# Fitting a Nanobody to a Ribonuclease P Protein

A surface that mixes hydrophobic and charged side chains poses a double problem: a binder must cover the nonpolar groups while leaving each charge either a partner or access to water. Such a surface occurs on the target, the ribonuclease P protein component from Eubacteriales, against which a series of nanobody variants is ranked here. All structures and binding effects come from computational prediction, not from experiment.

Target sequence: MRSVPLKYNYEFSRVYKRGKFSTGRYLTVHCFRRPAGLKHNLTPIPADITRVGFCVNKKQLGAVGRNRARRLMRESYRLIEDGIPFGIDLIFTLRNLEEIPTFDEISKDMVSNLTRLGLLKNEV

Starting nanobody: QLQLVESGGGLVQAGGSMRLSCAASRNIADATVGWHRQAPGKQRELVAKISYGGTSYADSVKGRFTISRDNTKNTVYLQMNSLKVEDTAVYYCAAFVGREAGIYWGQGTQVTVSS

Predicted complex (target, then binder):
């Protein structure tokens, strides 16, 4: 399954408000299992997709730095996305840290948080 | 513990071909394996991925690169054809082993495409 982007502020707010979360060393991960029939502008959201957002605090980084950090998270996610169940809205938020983590650090923290949320399909 | 070792990189002329290998220290038949690359001054990007559910490719390499797996040798390959100067990068192998929630990276192999 291929994930698609979360786009709208109200969708992000819904995940934060109604979802579960896990906080690791580098990332906080929020997830929201969508109820059947959920819509955007009267159009049903397909039940068999997962949607994803990548967020970085404006206070921590300038615009260029935020875009680079979002890409780091997105590229790390693309390796594991096929293991994520259908019908989930996910947000990955980079924590305020002194240094931007490496690909290895982000990838490992991402898997750890998703496992704690019960979102990886294989048993561990 | 899973170790991944990339090999097969080097210098190649534009339009040429090259095959990269990612040798795993144990069986990875149940893993998702990706080839990523990082060009000078750029961030790392996924270029090809293989799982038991099939393969996928970045748009920039589709039709030119082929990922394949030989489970008897615990090895994943990236066949790169019609190489372009913009394909110049360090290429990294990564594996996600869902059974143990493990993600593992190789050290990378340099590919340089000359005009």
């Amino acid at each position: 399954m291929r994930s698609v982007p979360l786009k709208y502020n109200y969708e992000f707010s819904r995940v934060y408000k109604r979802g579960k979360f896990s906080t690791g060393r580098y990332l906080t991960v929020h997830c929201f299992r969508r109820p059947a029939g959920l819509k955007h502008n009267l159009t049903p959201i397909p039940a068999d997709i997962t949607r994803v957002g990548f967020c970085v605090n404006k206070k921590q980084l300038g615009a260029v730095g935020r875009n680079r950090a979002r890409r780091l998270m997105r590229e790390s996610y693309r390796l594991i996305e096929d293991g994520i169940p259908f019908g989930i809205d996910l947000i990955f938020t980079l924590r305020n840290l002194e240094e931007i983590p490496t690909f290895d650090e982000i990838s490992k923290d991402m898997v750890s948080n998703l496992t704690r949320l019960g979102l990886l399909k294989n048993e561990v | 513990q899973l170790q991944l070792v990339e090999s097969g990189g080097g210098l190649v002329q534009a339009g040429g071909s090259m095959r990269l290998s990612c040798a795993a220290s144990r069986n990875i038949a149940d893993a998702t394996v990706g080839w990523h690359r990082q060009a000078p001054g750029k961030q790392r990007e996924l270029v090809a991925k293989i799982s038991y559910g099939g393969t996928s490719y970045a748009d920039s390499v589709k039709g030119r690169f082929t990922i394949s797996r030989d489970n008897t040798k615990n090895t994943v390959y990236l066949q790169m054809n019609s190489l372009k100067v913009e394909d110049t990068a360090v290429y990294y192998c990564a594996a996600f082993v869902g059974r143990e929630a493990g993600i593992y990276w190789g050290q990378g192999t340099q590919v340089t495409v000359s005009s």

Numbering runs sequentially along each chain, without an antibody scheme. In the starting model, Phe96 and Ile103 of the binder's CDR3 loop cover a hydrophobic patch around target Leu79 and Val111. Binder Lys49 pairs with target Glu81 and Asp82, and binder Glu45 with target Arg71. Each design is built from and compared with the reference, the best design so far.

## Design 1: E100D

E100D in CDR3 is predicted to diminish binding and is not kept. Glu100 only grazes target Glu123, and the shorter aspartate variant cannot be placed reliably, so the contacts leave the loss unexplained.

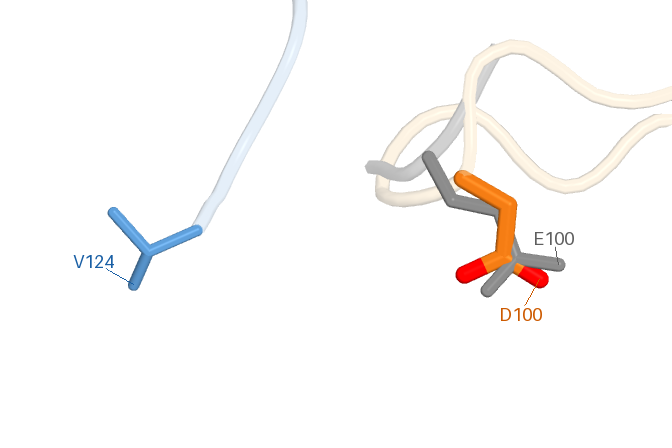
E100D near target Val124, with the old side chain gray, the new one orange and the target blue. These views use one predicted model apiece and draw its polar contacts as dashes; only those that persist from model to model count as bonds in the text.

## Design 2: A101R

A101R in CDR3 is expected to enhance affinity, and this design becomes the reference. Alanine scarcely reaches target Val111 and Thr115, whereas arginine lies against Thr115 and hydrogen-bonds to Asn122. Its reach and polar tip apparently outweigh the contacts that binder Ile103 loses with target Leu79 and Lys108.

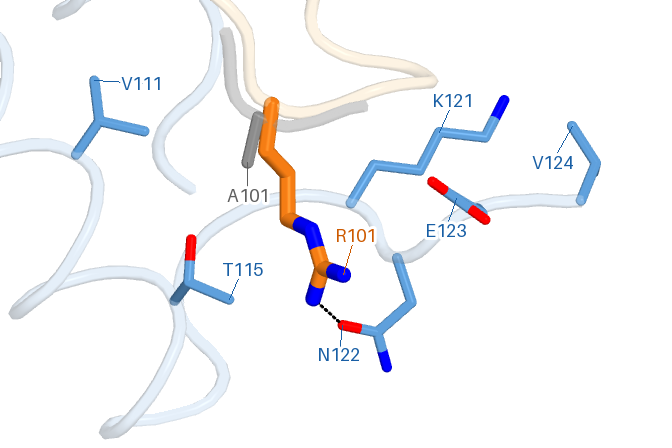
A101R with target Val111, Thr115 and Asn122.

## Design 3: G98L

G98L gives a better predicted binder and is carried forward. This CDR3 glycine merely brushes target Lys121, while leucine settles against target Gly83 and Leu120. Added nonpolar burial probably explains the gain, although binder Arg101 loses its bond to target Asn122.

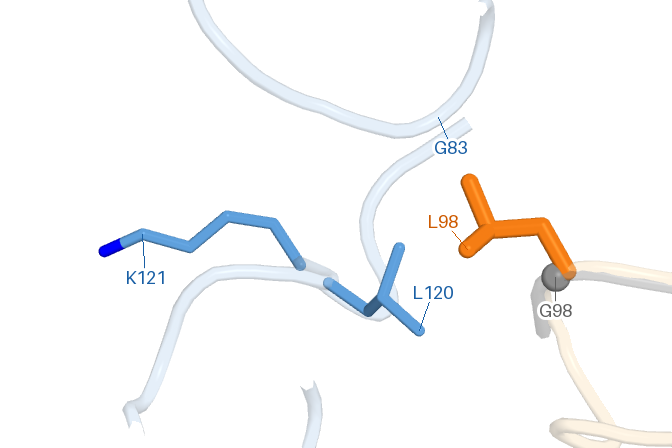
G98L with target Gly83, Leu120 and Lys121.

## Design 4: S51T

S51T in CDR2 is predicted to be harmless, but brings no gain, so the reference stands. Serine hydrogen-bonds to target Asp82; threonine, with its extra methyl group, rests against that residue instead. The exchange appears roughly even.

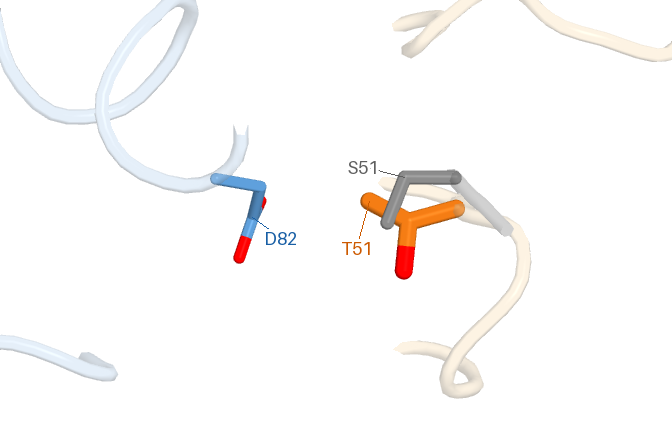
S51T beside target Asp82.

## Design 5: K49M

K49M in CDR2 leaves predicted binding about the same and is not adopted. Methionine gives up lysine's salt bridges to target Glu81 and Asp82 and its hydrogen bond to the Arg78 backbone, lying against Arg78 instead. That packing may compensate, along with new contacts such as a hydrogen bond from binder Ser56 to target Arg78.

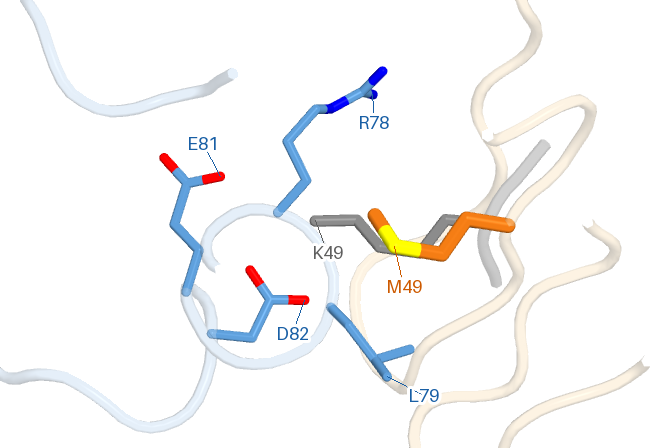
K49M with target Arg78, Glu81 and Asp82.

## Design 6: R101A

The reversion R101A is expected to reduce affinity, so arginine stays. In the reference it spans target Val111, Thr115 and Leu120 and hydrogen-bonds to the Leu120 backbone. Alanine only skims the first two, which suggests that reach matters here.

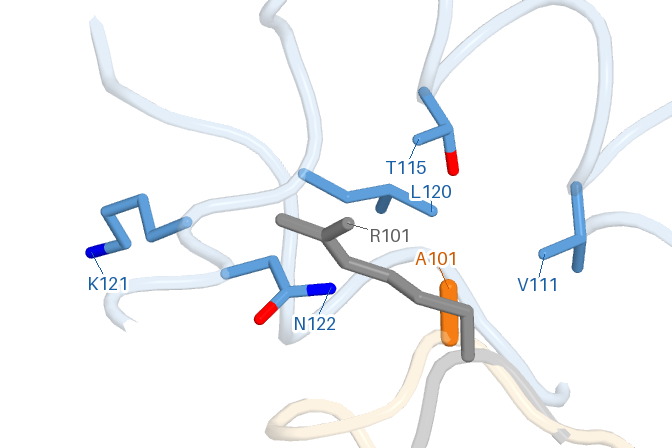
R101A with target Val111, Thr115 and Leu120.

## Design 7: R101D

R101D yields a far poorer predicted binder and is discarded. No dependable pose emerges, so any explanation is tentative. Aspartate lacks arginine's long aliphatic stem and cannot donate a side-chain hydrogen bond to the backbone of target Leu120.

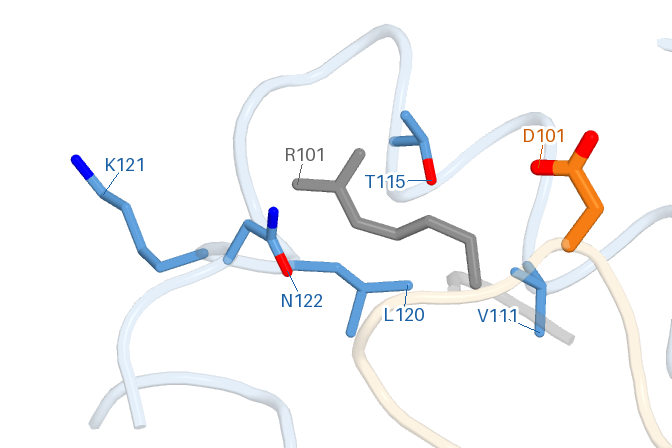
R101D laid onto the reference pose, near target Val111, Thr115 and Leu120.

## Design 8: R101T

R101T is predicted to be harmful, and the reference is unchanged. Threonine makes only glancing contact with target Val111, Thr115 and Leu120, and the backbone hydrogen bond disappears. A polar group on so short a side chain seems insufficient.

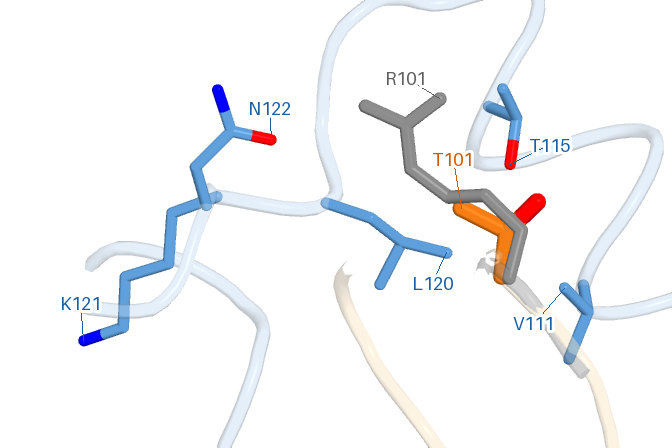
R101T facing target Val111, Thr115 and Leu120.

## Design 9: G34L

G34L in CDR1 is predicted to diminish binding, so glycine remains. Leucine turns a marginal contact with target Leu79 into close packing, but binder Phe96 loses target Leu120. Bulk here may disturb the seating of CDR3: a new local contact need not improve the whole interface.

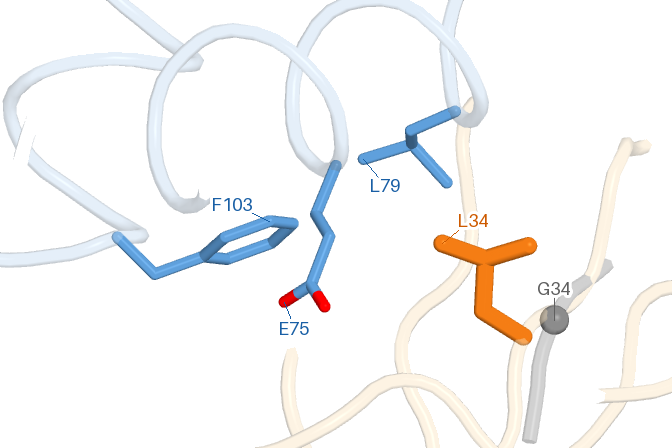
G34L with target Glu75, Leu79 and Phe103.

## Design 10: G34D+Y57F

G34D+Y57F is expected to reduce affinity sharply, and neither substitution is kept. Asp34 presses on target Leu79, which glycine hardly reached, while Phe57 in CDR2 loses tyrosine's faint contact with target Arg78. A carboxylate against a hydrophobic residue is a plausible cost, but the two effects are not separated.

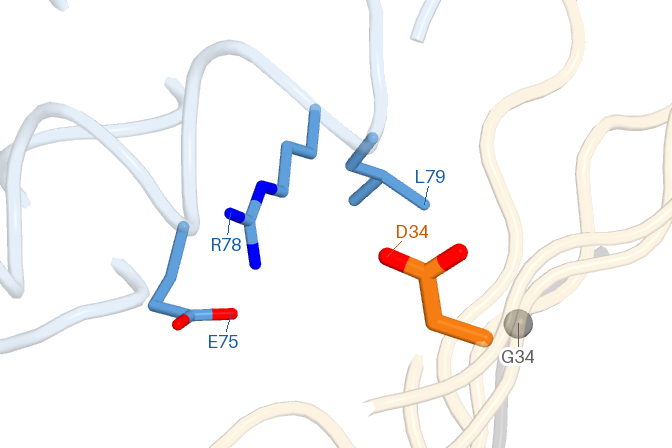
G34D with target Glu75, Arg78 and Leu79.

## Design 11: L98H+R101E

L98H+R101E is predicted to be very harmful and is set aside. His98 meets target Val124 instead of Gly83 and Leu120. Glu101 touches and hydrogen-bonds to target Thr115 but loses arginine's hold on Val111 and Leu120. Both positions thus release Leu120, and either may contribute to the decline.

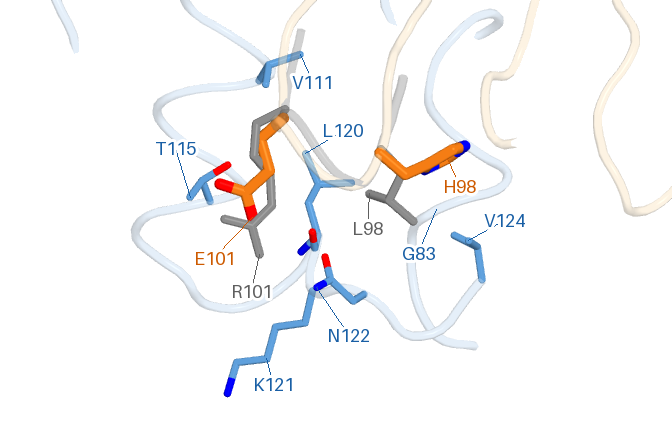
L98H+R101E with target Gly83, Thr115, Leu120 and Val124.

## Design 12: A58V

With A58V in CDR2, predicted affinity hardly moves, and the reference holds. Alanine and valine both sit at the fringe of target Arg78, so the added carbons apparently bury little.

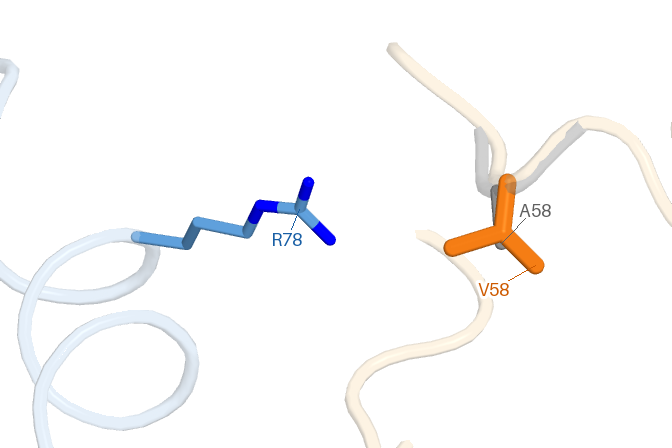
A58V near target Arg78.

## Design 13: Y57E

Y57E is predicted to be neutral and is not retained. Tyrosine only grazes target Arg78, and glutamate finds no lasting partner. This tolerance hints that G34D was the costlier half of design 10.

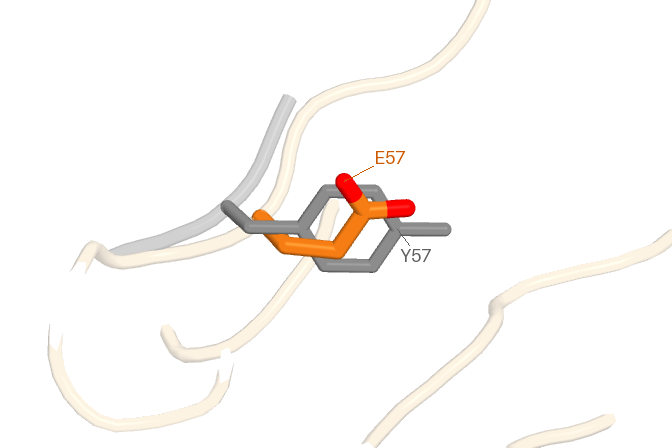
Y57E, with no target residue close enough to draw.

## Design 14: S51A

S51A makes little difference to expected affinity, so serine stays. Alanine removes the hydrogen bond to target Asp82 and keeps only a slight contact. Together with S51T, this suggests that the bond adds little, perhaps because water can replace it.

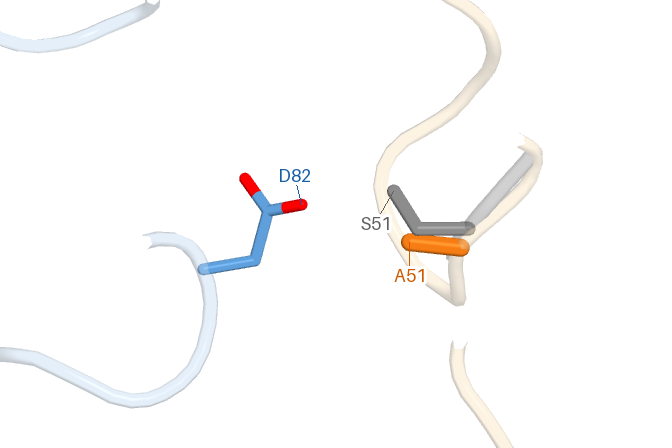
S51A beside target Asp82.

## Design 15: G53R

G53R in CDR2 is predicted to boost binding and sets a new reference. Where glycine had no stable contact, arginine lies against target Arg2, Asp82 and Phe86, and binder Ser51 and Tyr52 also close onto Asp82. The broader packing seems to outweigh repulsion between the two arginines.

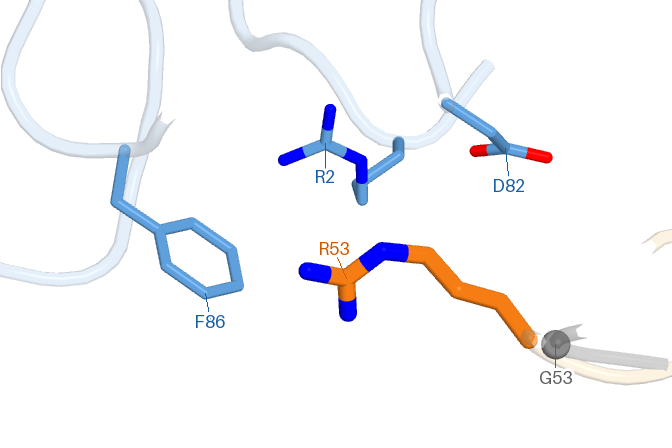
G53R with target Arg2, Asp82 and Phe86.

## Design 16: R53S+S56D

R53S+S56D is predicted to be helpful, and both substitutions enter the reference. Ser53 replaces arginine's packing and charge repulsion with hydrogen bonds to target Arg2 and Asp82. Asp56, succeeding an unengaged CDR2 serine, forms a salt bridge with target Arg78 and a hydrogen bond to the Met1 backbone, although it approaches the like-charged Glu81. Better polar matching is a likely cause, but neither substitution can be credited alone.

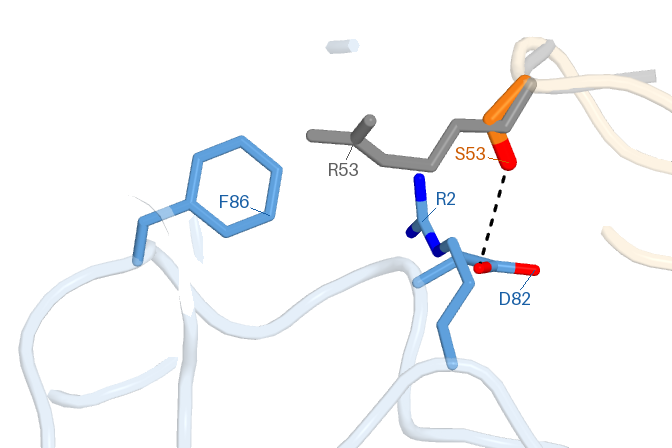
R53S with target Arg2, Asp82 and Phe86.

## Design 17: G34W+L98Q

G34W+L98Q gives a much poorer predicted binder and is dropped. The modelled pose is too uncertain to assign contacts. Tryptophan may crowd target Leu79, and polar glutamine may forfeit leucine's packing against target Gly83 and Leu120, but their shares are unknown.

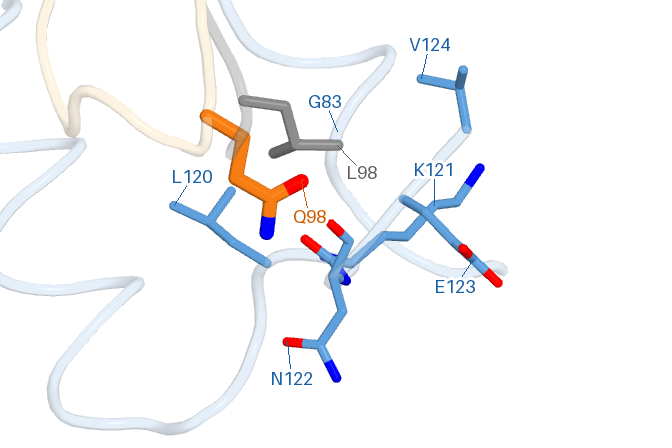
L98Q laid onto the reference pose, near target Gly83, Leu120, Lys121 and Glu123.

## Design 18: K49Q

K49Q is expected to reduce affinity greatly, so lysine is retained. Glutamine preserves the hydrogen bond to the target Arg78 backbone but loses the salt bridges to Glu81 and Asp82. Binder Glu45 also loses its bridge to target Arg71. Charge loss alone is an incomplete explanation, since K49M was tolerated. Methionine's packing may have compensated, or the positive charge may matter more now that binder Asp56 sits near target Glu81.

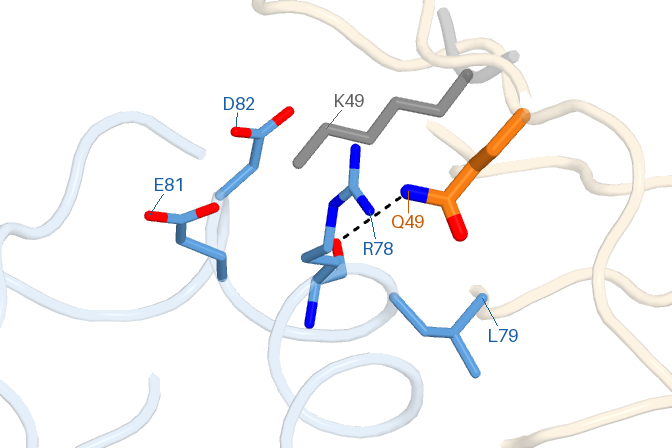
K49Q with target Arg78, Glu81 and Asp82.

## Design 19: T32W+A58Y

T32W+A58Y is predicted to diminish binding markedly and is not kept. In CDR1, threonine's light contact with target Leu79 and Asp82 gives way to tryptophan packed against Ile80, Asp82 and Gly83. Tyr58, like alanine, scarcely meets target Arg78. Meanwhile, binder Leu46 and Asp56 lose hydrogen bonds to target Arg78 and Met1, respectively. Added bulk may shift the interface, though neither substitution is tested alone.

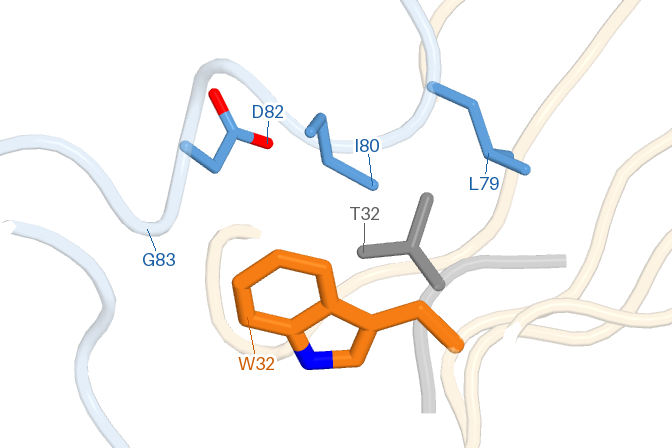
T32W with target Leu79, Ile80, Asp82 and Gly83.

## What the target asks of a binder

The best overall is design 16, which carries G53S+S56D+G98L+A101R. It is a far better predicted binder than the start, and its interface is modelled with confidence.

Final nanobody: QLQLVESGGGLVQAGGSMRLSCAASRNIADATVGWHRQAPGKQRELVAKISYSGTDYADSVKGRFTISRDNTKNTVYLQMNSLKVEDTAVYYCAAFVLRERGIYWGQGTQVTVSS

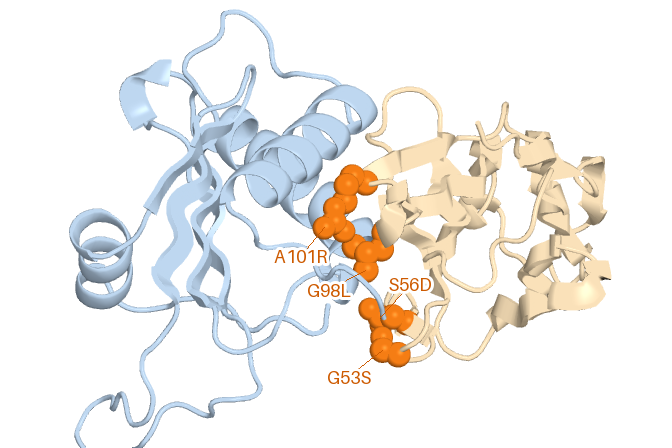
The final complex, with the target pale blue, the binder pale orange and side chains that differ from the start as orange spheres.

The predictions favor hydrophobic CDR3 side chains, with Phe96, Leu98 and Ile103 together covering target Leu79, Ile80, Gly83, Val111 and Leu120. At binder position 101 they favor arginine, a hydrogen-bond donor long enough to reach the target backbone at Leu120 and Lys121.

Around this core, they favor matched polar groups. Binder Lys49 pairs with target Glu81 and Asp82, while the combination of Ser53 and Asp56 engages target Met1, Arg2, Arg78 and Asp82. The framework supplies further contacts, untested by substitution: Glu45 with target Arg71, Leu46 with target Glu75 and Arg78, and Trp105 with target Phe103 and Asp104.

Binder positions 51, 57 and 58 tolerate the single substitutions tried. The predictions disfavor short or acidic residues at 101, aspartate at 100, glutamine at 49 and added bulk in place of Gly34. On the weaker evidence of paired substitutions, they also disfavor polar residues at 98 and tryptophan at 32.